# Tuning a minibinder against an AbiEi antitoxin

The starting design is a 69-residue minibinder that rests two helices, and the loop between them, against an AbiEi antitoxin, a transcriptional regulator from a type IV toxin-antitoxin system. Every verdict on binding here comes from a prediction, as does every structure, and nothing is measured.

The target sequence, which may be one domain of the protein: MADEVRYRDIVREVALDHFGYVTTRAAAAAGVPAVELPKLAARGGLENVAYGLYRVPDIPPHPFDQFAEALLRVGDGAYLHGESVLALLGLADVNARRIKVATPRRARPTLPPFIEVTRTRAGEDTTVYEGLESQCVADAILECRDQIETRRLNDAAKAAREQGLLTTHEWHRVRKELQS

The starting binder: MKSKKVEDASEELQEKVKELYKEVMGIEDLDVKNVNFRNVGHLEKDPGLSKEEKEKLEKYVKELAEENR

The two are predicted to dock like this:
Amino acid sequence: MADEVRYRDIVREVALDHFGYVTTRAAAAAGVPAVELPKLAARGGLENVAYGLYRVPDIPPHPFDQFAEALLRVGDGAYLHGESVLALLGLADVNARRIKVATPRRARPTLPPFIEVTRTRAGEDTTVYEGLESQCVADAILECRDQIETRRLNDAAKAAREQGLLTTHEWHRVRKELQS
Amino acid sequence: MKSKKVEDASEELQEKVKELYKEVMGIEDLDVKNVNFRNVGHLEKDPGLSKEEKEKLEKYVKELAEENR
Repeated sequence: MADEVRYRDIVREVALDHFGYVTTRAAAAAGVPAVELPKLAARGGLENVAYGLYRVPDIPPHPFDQFAEALLRVGDGAYLHGESVLALLGLADVNARRIKVATPRRARPTLPPFIEVTRTRAGEDTTVYEGLESQCVADAILECRDQIETRRLNDAAKAAREQGLLTTHEWHRVRKELQS
Repeated sequence: MKSKKVEDASEELQEKVKELYKEVMGIEDLDVKNVNFRNVGHLEKDPGLSKEEKEKLEKYVKELAEENR
């Protein structure tokens, strides 16, 4: 009983930093044994979303929840790419039908249809936006050249520059690559 | 709280961030209100930044995060 309250509080605190989600591994790193998560879920303190993935149901929904879920379902090495990075950062007015996830690992066979997984080679430089592993915005803008109108990509690049998201080298490269 | 010092401190921090981004990355028109500490990690790892510049960036980003809590 006392341990259950302590574990529930720890799990909630972890989940607050991660859009309401907690993995078995993250709970263990915070001092909550893996066996405690199914116990909390059985009592209604957690929702089991997928194997080893839980959500605290009384944490309010956030617009980025599906980005977080997509990365966690794909697993280690996953990152957002292409238009999903632009959508995450509020650039280019993107309305993504699916969340684009890249990973160097084999895709899992039982992913929800809102997740679009592309296998990529290891070694792509990534970063973190909004607490989520992501392709750098310069590369994401350039990846969208065939899907998004050039005028909108130029506006996105300017906005990203003004928000401090592009180094001078990245800024000049993006502008050059978007020309004709 | 009616103190101009609180508003001045926030404006002072904004100017420090603008000056840092201008000095380090040459950004003249930084929209400081939309700078998000959760989105600058790759810039801190830029090999073109000196140790001092990385330390300044980390300090100011942490101060911005504290104001946004």

On the binder's first helix, Y21 lies against target G164, while M25 touches target T167 and hydrogen bonds through its backbone to R161 and T168. In the binder's loop, I27, D31 and N34 meet target R161, E162 and Q163, respectively. Binder N36, R38 and N39 converge on target E130, and H42, on the second helix, bonds to the backbone of target L165.

Each round mutates the current lead, the best binder so far.

## Round 1: D29→E and N36→L

With D29→E and N36→L introduced, predicted affinity falls sharply. Binder D29 sits near target E162, and glutamate keeps that pairing of negative charges. Leucine cannot supply N36's hydrogen bond to target E130. Either change could be responsible, and the variant has no reliable pose to inspect.

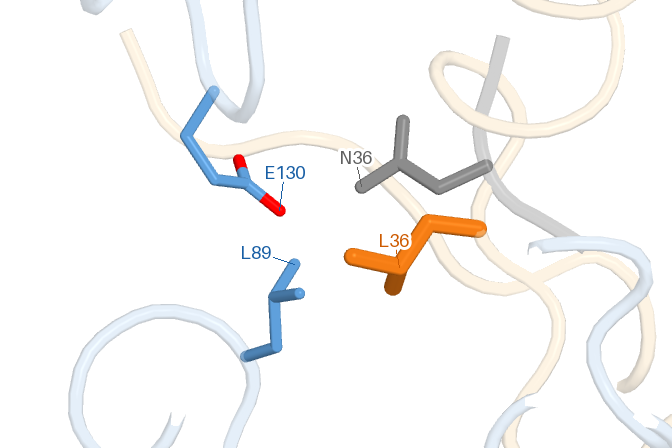
N36→L overlaid on the earlier pose near target L89 and E130, with the old side chain gray, the new one orange and target residues blue. Each close-up shows one of several predicted models, with close polar atoms joined by dashes; a bond that most other predictions lack is treated as absent in the text.

## Round 2: Y21→E and L30→E

Built from the current lead, the Y21→E and L30→E variant is predicted to be the weaker binder. It removes the ring covering target G164 and a loop leucine that grazes target E162 through G164. Lost packing and added negative charge near an acidic residue are both plausible costs.

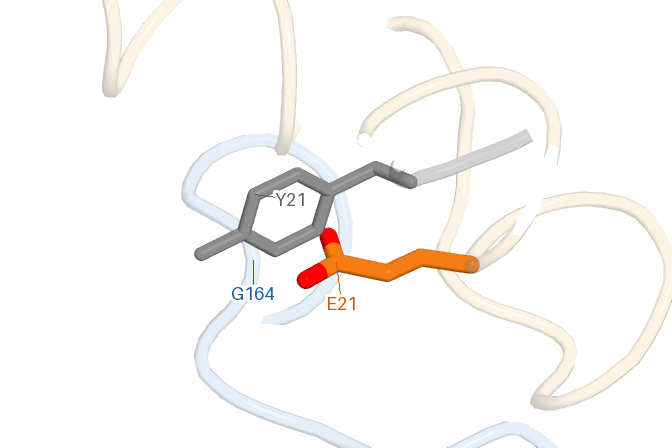
Y21→E overlaid on the earlier pose beside target G164.

## Round 3: L30→I and N39→A

The prediction for L30→I and N39→A is severely impaired binding. Binder N39 nestles against target Y129 and hydrogen bonds to E130. Alanine offers less surface and no polar group, which looks more disruptive than reshaping a marginal leucine, though the two effects are not separated.

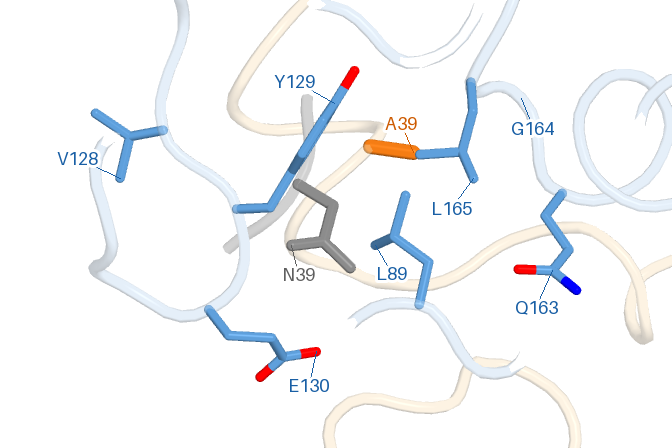
N39→A overlaid on the earlier pose near target Y129, E130 and L165.

## Round 4: L43→E

With L43→E in place, computed affinity drops steeply. Binder L43, on the second helix, only brushes target G164 and T167, so its contacts do not explain so large a loss. Perhaps the site is too sheltered from water to accommodate a charge.

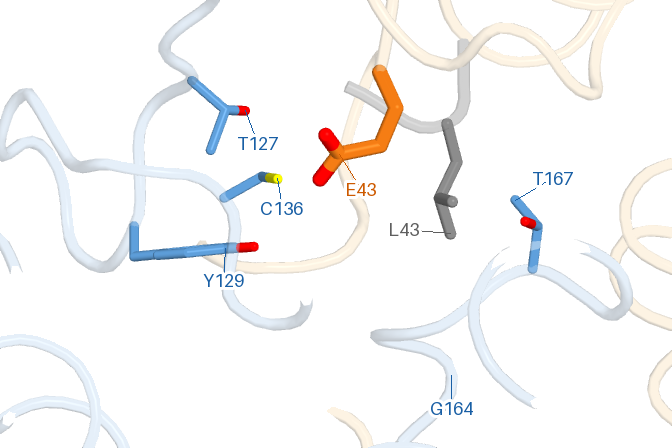
L43→E with target Y129, C136, G164 and T167.

## Round 5: N34→Y, N39→L and H42→I

The variant carrying N34→Y, N39→L and H42→I is expected to bind far more weakly than the current lead. A bulky ring replaces the small loop residue against target Q163, and hydrocarbon side chains replace those bonding to target E130 and the L165 backbone. Crowding or lost hydrogen bonds could be at work.

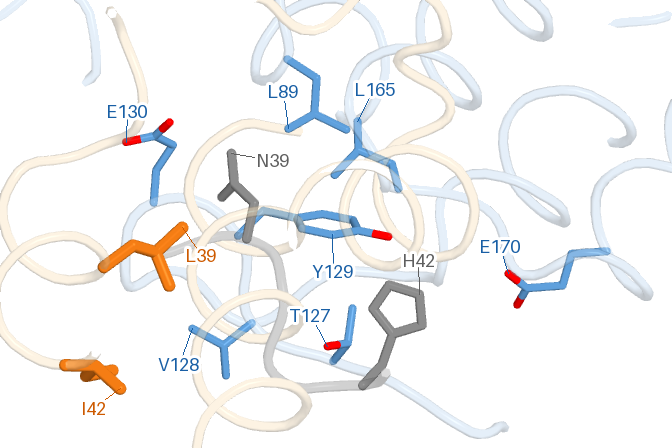
N39→L and H42→I overlaid on the earlier pose near target Y129, E130, L165 and E170.

## Round 6: H42→M

Modelling H42→M gives greatly impaired binding. This time a single mutation carries the blame. Methionine has neither histidine's ring nor a donor for the hydrogen bond to the backbone of target L165, suggesting that hydrophobic bulk alone is not enough here.

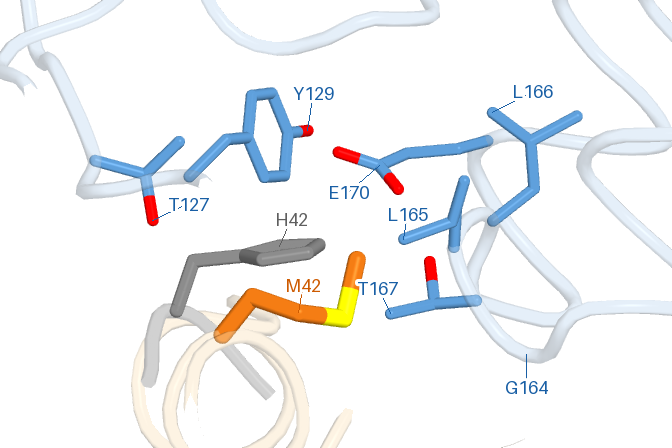
H42→M with target Y129, L165, T167 and E170.

## Round 7: S3→Y, E11→P and R38→Q

With S3→Y, E11→P and R38→Q introduced, predicted affinity falls. Binder S3 and E11 have no lasting contact with the target, but proline could disturb the first helix. Neutral glutamine also gives up R38's salt bridge to target E130. The loss cannot be assigned to any one of them.

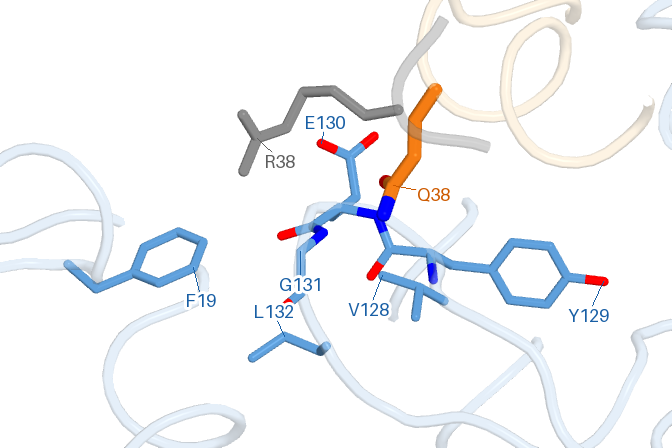
R38→Q overlaid on the earlier pose near target V128, E130 and G131.

## Round 8: D46→F

The D46→F variant comes out as the weaker binder in the prediction. Binder D46, in the loop after the second helix, makes only glancing contact with target T167, which explains little. A large hydrophobic ring may simply fit this polar edge poorly.

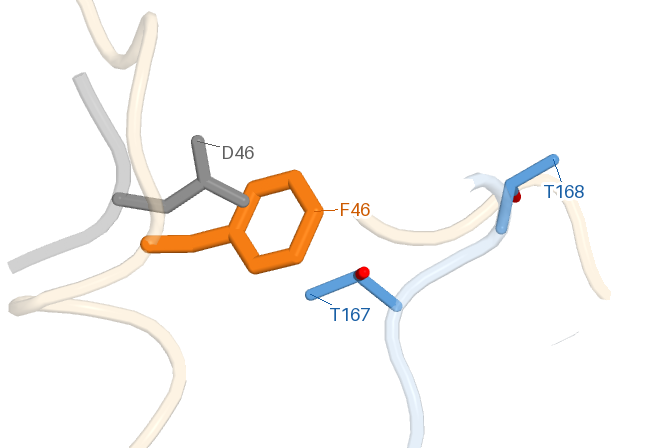
D46→F overlaid on the earlier pose beside target T167 and T168.

## Round 9: N34→T and N39→S

For N34→T and N39→S, the computed result is much poorer binding. Threonine puts a branched side chain where binder N34 meets target Q163. Serine stays polar but may be too small to replace N39 against target Y129 and E130. No trustworthy pose emerges to check this.

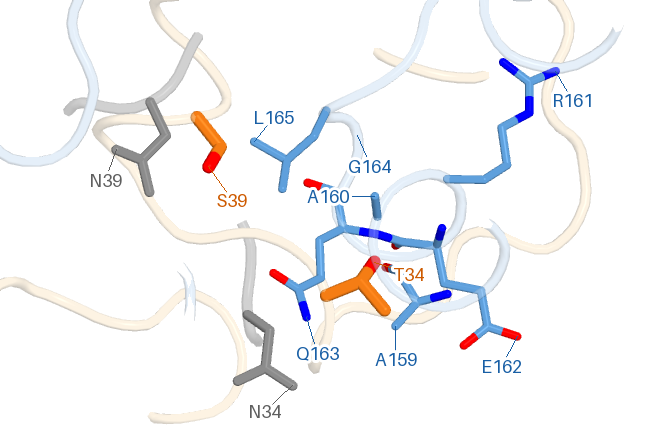
N34→T and N39→S overlaid on the earlier pose along target A159 through L165.

## Round 10: M25→Q, N34→T and N39→T

With M25→Q, N34→T and N39→T introduced, predicted affinity rises sharply, and this variant becomes the current lead. Binder Q25 trades methionine's contacts for packing against target R161 and a hydrogen bond to the L166 backbone. T34 stays against target Q163 and adds a bond to its backbone. T39 lets go of target E130 and settles against Y129 and L165, where its methyl group plausibly helps.

The whole binder shifts. Its loop loses contacts with target R161 and E162, including the like-charge pairing at binder D29. Binder Y21 and N36 gain bonds to the backbones of target G164 and V128, and the backbone of binder M1 bonds to target H18.

Round 9 also contains N34→T, so the difference between these variants lies in Q25, in threonine versus serine at 39, or in both.

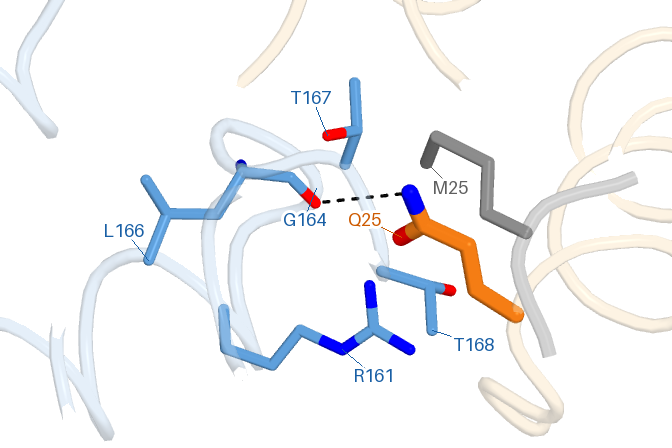
M25→Q with target R161, G164, L166, T167 and T168.

## Round 11: Y21→F, R38→A and D46→K

Built from the new lead, the Y21→F, R38→A and D46→K variant is predicted to be far weaker. Phenylalanine lacks the hydroxyl that bonds to target G164. Alanine cannot match the reach of R38, which now lies along target T126 through V128 and forms a salt bridge with E133. Lysine reverses the charge of D46, now touching target T167 and bonded to the T168 backbone. Any of these could hurt.

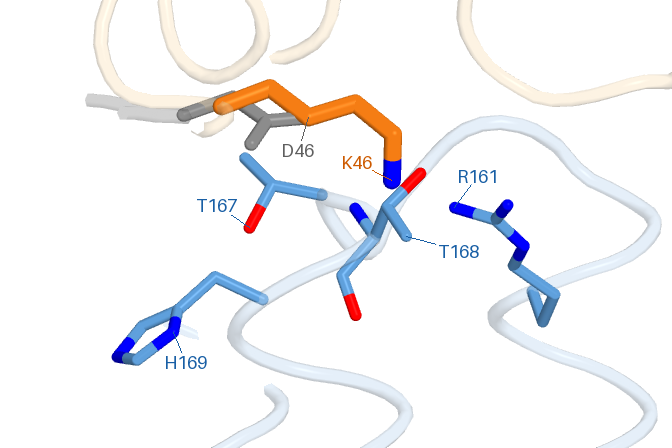
D46→K overlaid on the earlier pose near target T167, T168 and H169.

## Round 12: Y21→Q, N36→S and D46→L

The prediction for Y21→Q, N36→S and D46→L is heavily impaired binding. The replaced residues hydrogen bond to the target backbone at G164, V128 and T168, respectively. Leucine's side chain cannot do this, and glutamine and serine may be too short for their sites.

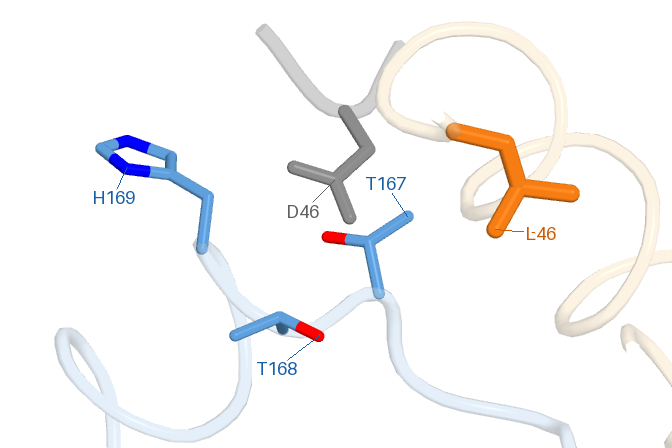
D46→L overlaid on the earlier pose beside target T167, T168 and H169.

## Round 13: S3→Y and F37→I

With S3→Y and F37→I added, computed affinity rises, and both are carried forward. Where serine made no steady contact, binder Y3 lies against target V128 and G131 and bonds to the G131 backbone. The hydrogen bonds from binder M1 and Y21 disappear.

Position 37, on the second helix, has no persistent target contact before or after. Tyrosine is therefore the likelier contributor, although isoleucine could act through the fold. S3→Y also appears in round 7, but with different companions and a different parent pose.

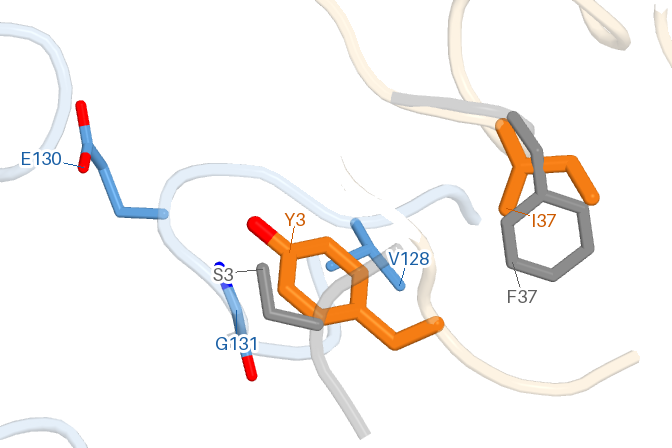
S3→Y and F37→I, with the old binder overlaid on the new pose, near target V128, E130 and G131.

## Round 14: R38→H

The R38→H variant is predicted to be the stronger binder and becomes the current lead. Histidine keeps contact with target V128 but gives up T127, the bond to T126 and the salt bridge with E133.

The benefit may be indirect, with a compact ring letting other residues settle. Binder Y3 now reaches target E130, Y21 regains its bond to target G164, and Q25 adds one to target R161.

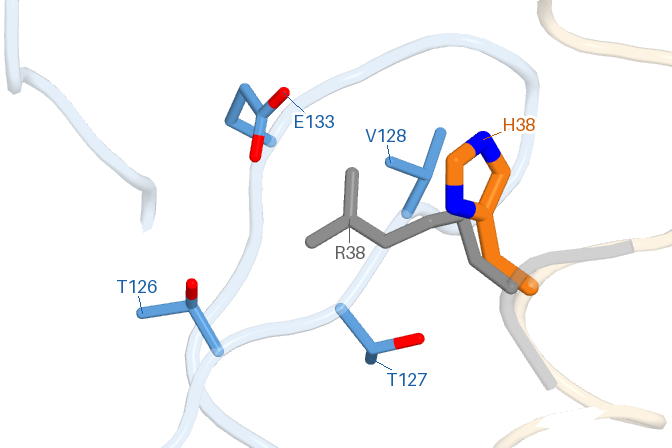
R38→H with target T126, T127, V128 and E133.

## Round 15: Q25→M and L43→R

Modelling Q25→M with L43→R gives much weaker binding. Methionine cannot make glutamine's side-chain bonds to target R161 and L166. Arginine puts a charge where leucine only skims target T167, and the echo of round 4 suggests that binder position 43 dislikes charge of either sign.

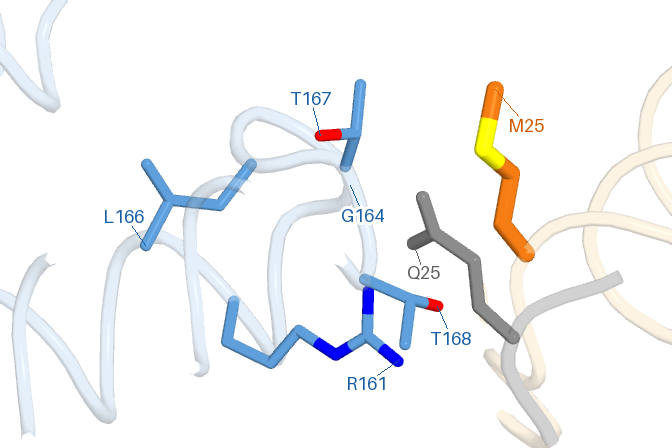
Q25→M overlaid on the earlier pose near target R161, G164 and L166.

## Round 16: Y3→I, I27→D and D46→N

With Y3→I, I27→D and D46→N introduced, expected affinity plunges. Isoleucine removes the ring spanning target V128, E130 and G131. Aspartate brings negative charge to a loop site near target E162, and asparagine may be a poorer partner than D46 for the backbone of target T168. Their separate costs are unknown.

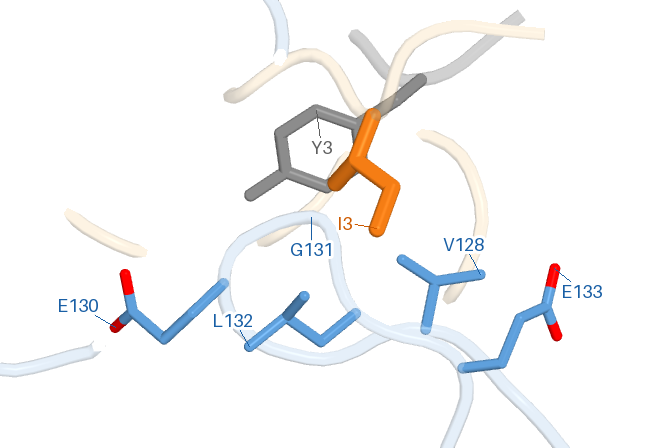
Y3→I overlaid on the earlier pose near target V128, E130 and G131.

## Round 17: Q25→M and H42→Y

The Q25→M and H42→Y variant is predicted to be neither stronger nor weaker, so the current lead stays. Binder H42 by now touches target C136 and hydrogen bonds to E170; tyrosine does both and also reaches T167. M25 rests against target R161 and G164 and bonds to R161 through its own backbone, but loses the L166 bond.

Elsewhere, binder V24 gains a backbone bond to target T168, while binder Y21, L30 and V35 lose interactions, so gains and losses may cancel. That Q25→M is tolerated here casts more suspicion on L43→R in round 15.

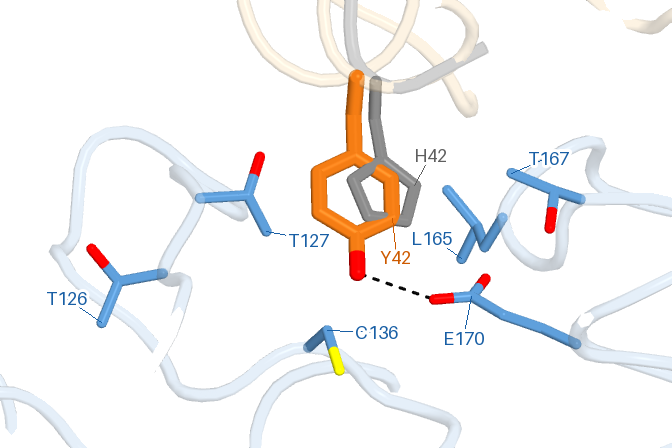
H42→Y with target C136, T167 and E170.

## Round 18: T34→K, V35→S and L43→V

For T34→K, V35→S and L43→V, the prediction is impaired binding. Lysine still touches target Q163 but loses threonine's bond to its backbone. Serine gives up valine's packing against target G164, and binder Y21 loses its bond there too. Position 43 grazes target T167 as before, so the loop changes seem the likelier cause.

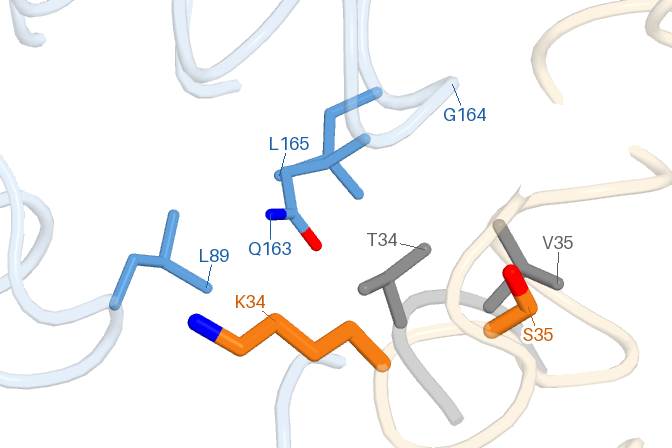
T34→K and V35→S with target L89, Q163, G164 and L165.

## The final design

The best design is the lead from round 14, predicted to bind far better than the start. It carries S3→Y, M25→Q, N34→T, F37→I, R38→H and N39→T.

Its sequence: MKYKKVEDASEELQEKVKELYKEVQGIEDLDVKTVNIHTVGHLEKDPGLSKEEKEKLEKYVKELAEENR

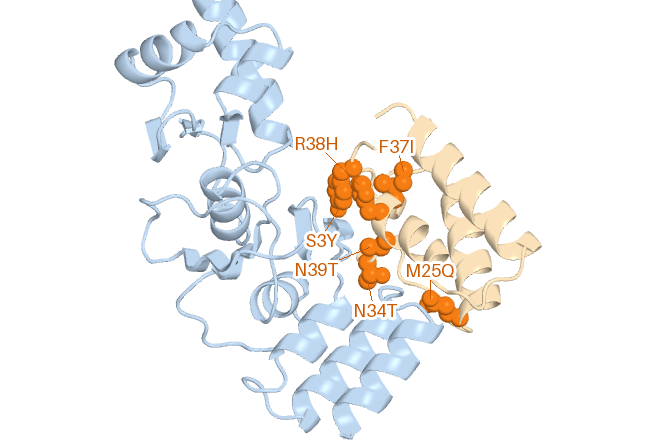
The final complex, with the target pale blue, the binder pale orange and side chains that differ from the start as orange spheres.

## What this target wants

The predictions favor side chains that pack closely while hydrogen bonding to the target's backbone. Along target R161 through T168, that means a hydroxyl-bearing ring at binder position 21, a long amide at 25, a small hydroxyl at 34 beside a hydrophobic residue at 35, and aspartate at 46. Methionine at 25 is tolerated alongside Y42.

Along target V128 through G131, they favor tyrosine at binder position 3, asparagine at 36, histidine over arginine at 38, and threonine at 39. Facing target C136 and E170, binder position 42 appears to suit a ring that can hydrogen bond, either histidine or tyrosine.

The predictions argue against charge at binder position 43, a purely hydrophobic residue at 42 or 46, and swaps that strip away several backbone hydrogen bonds at once. Only R38→H, H42→M, L43→E and D46→F are tested alone, so the remaining preferences are inferences from combined mutations and modelled contacts.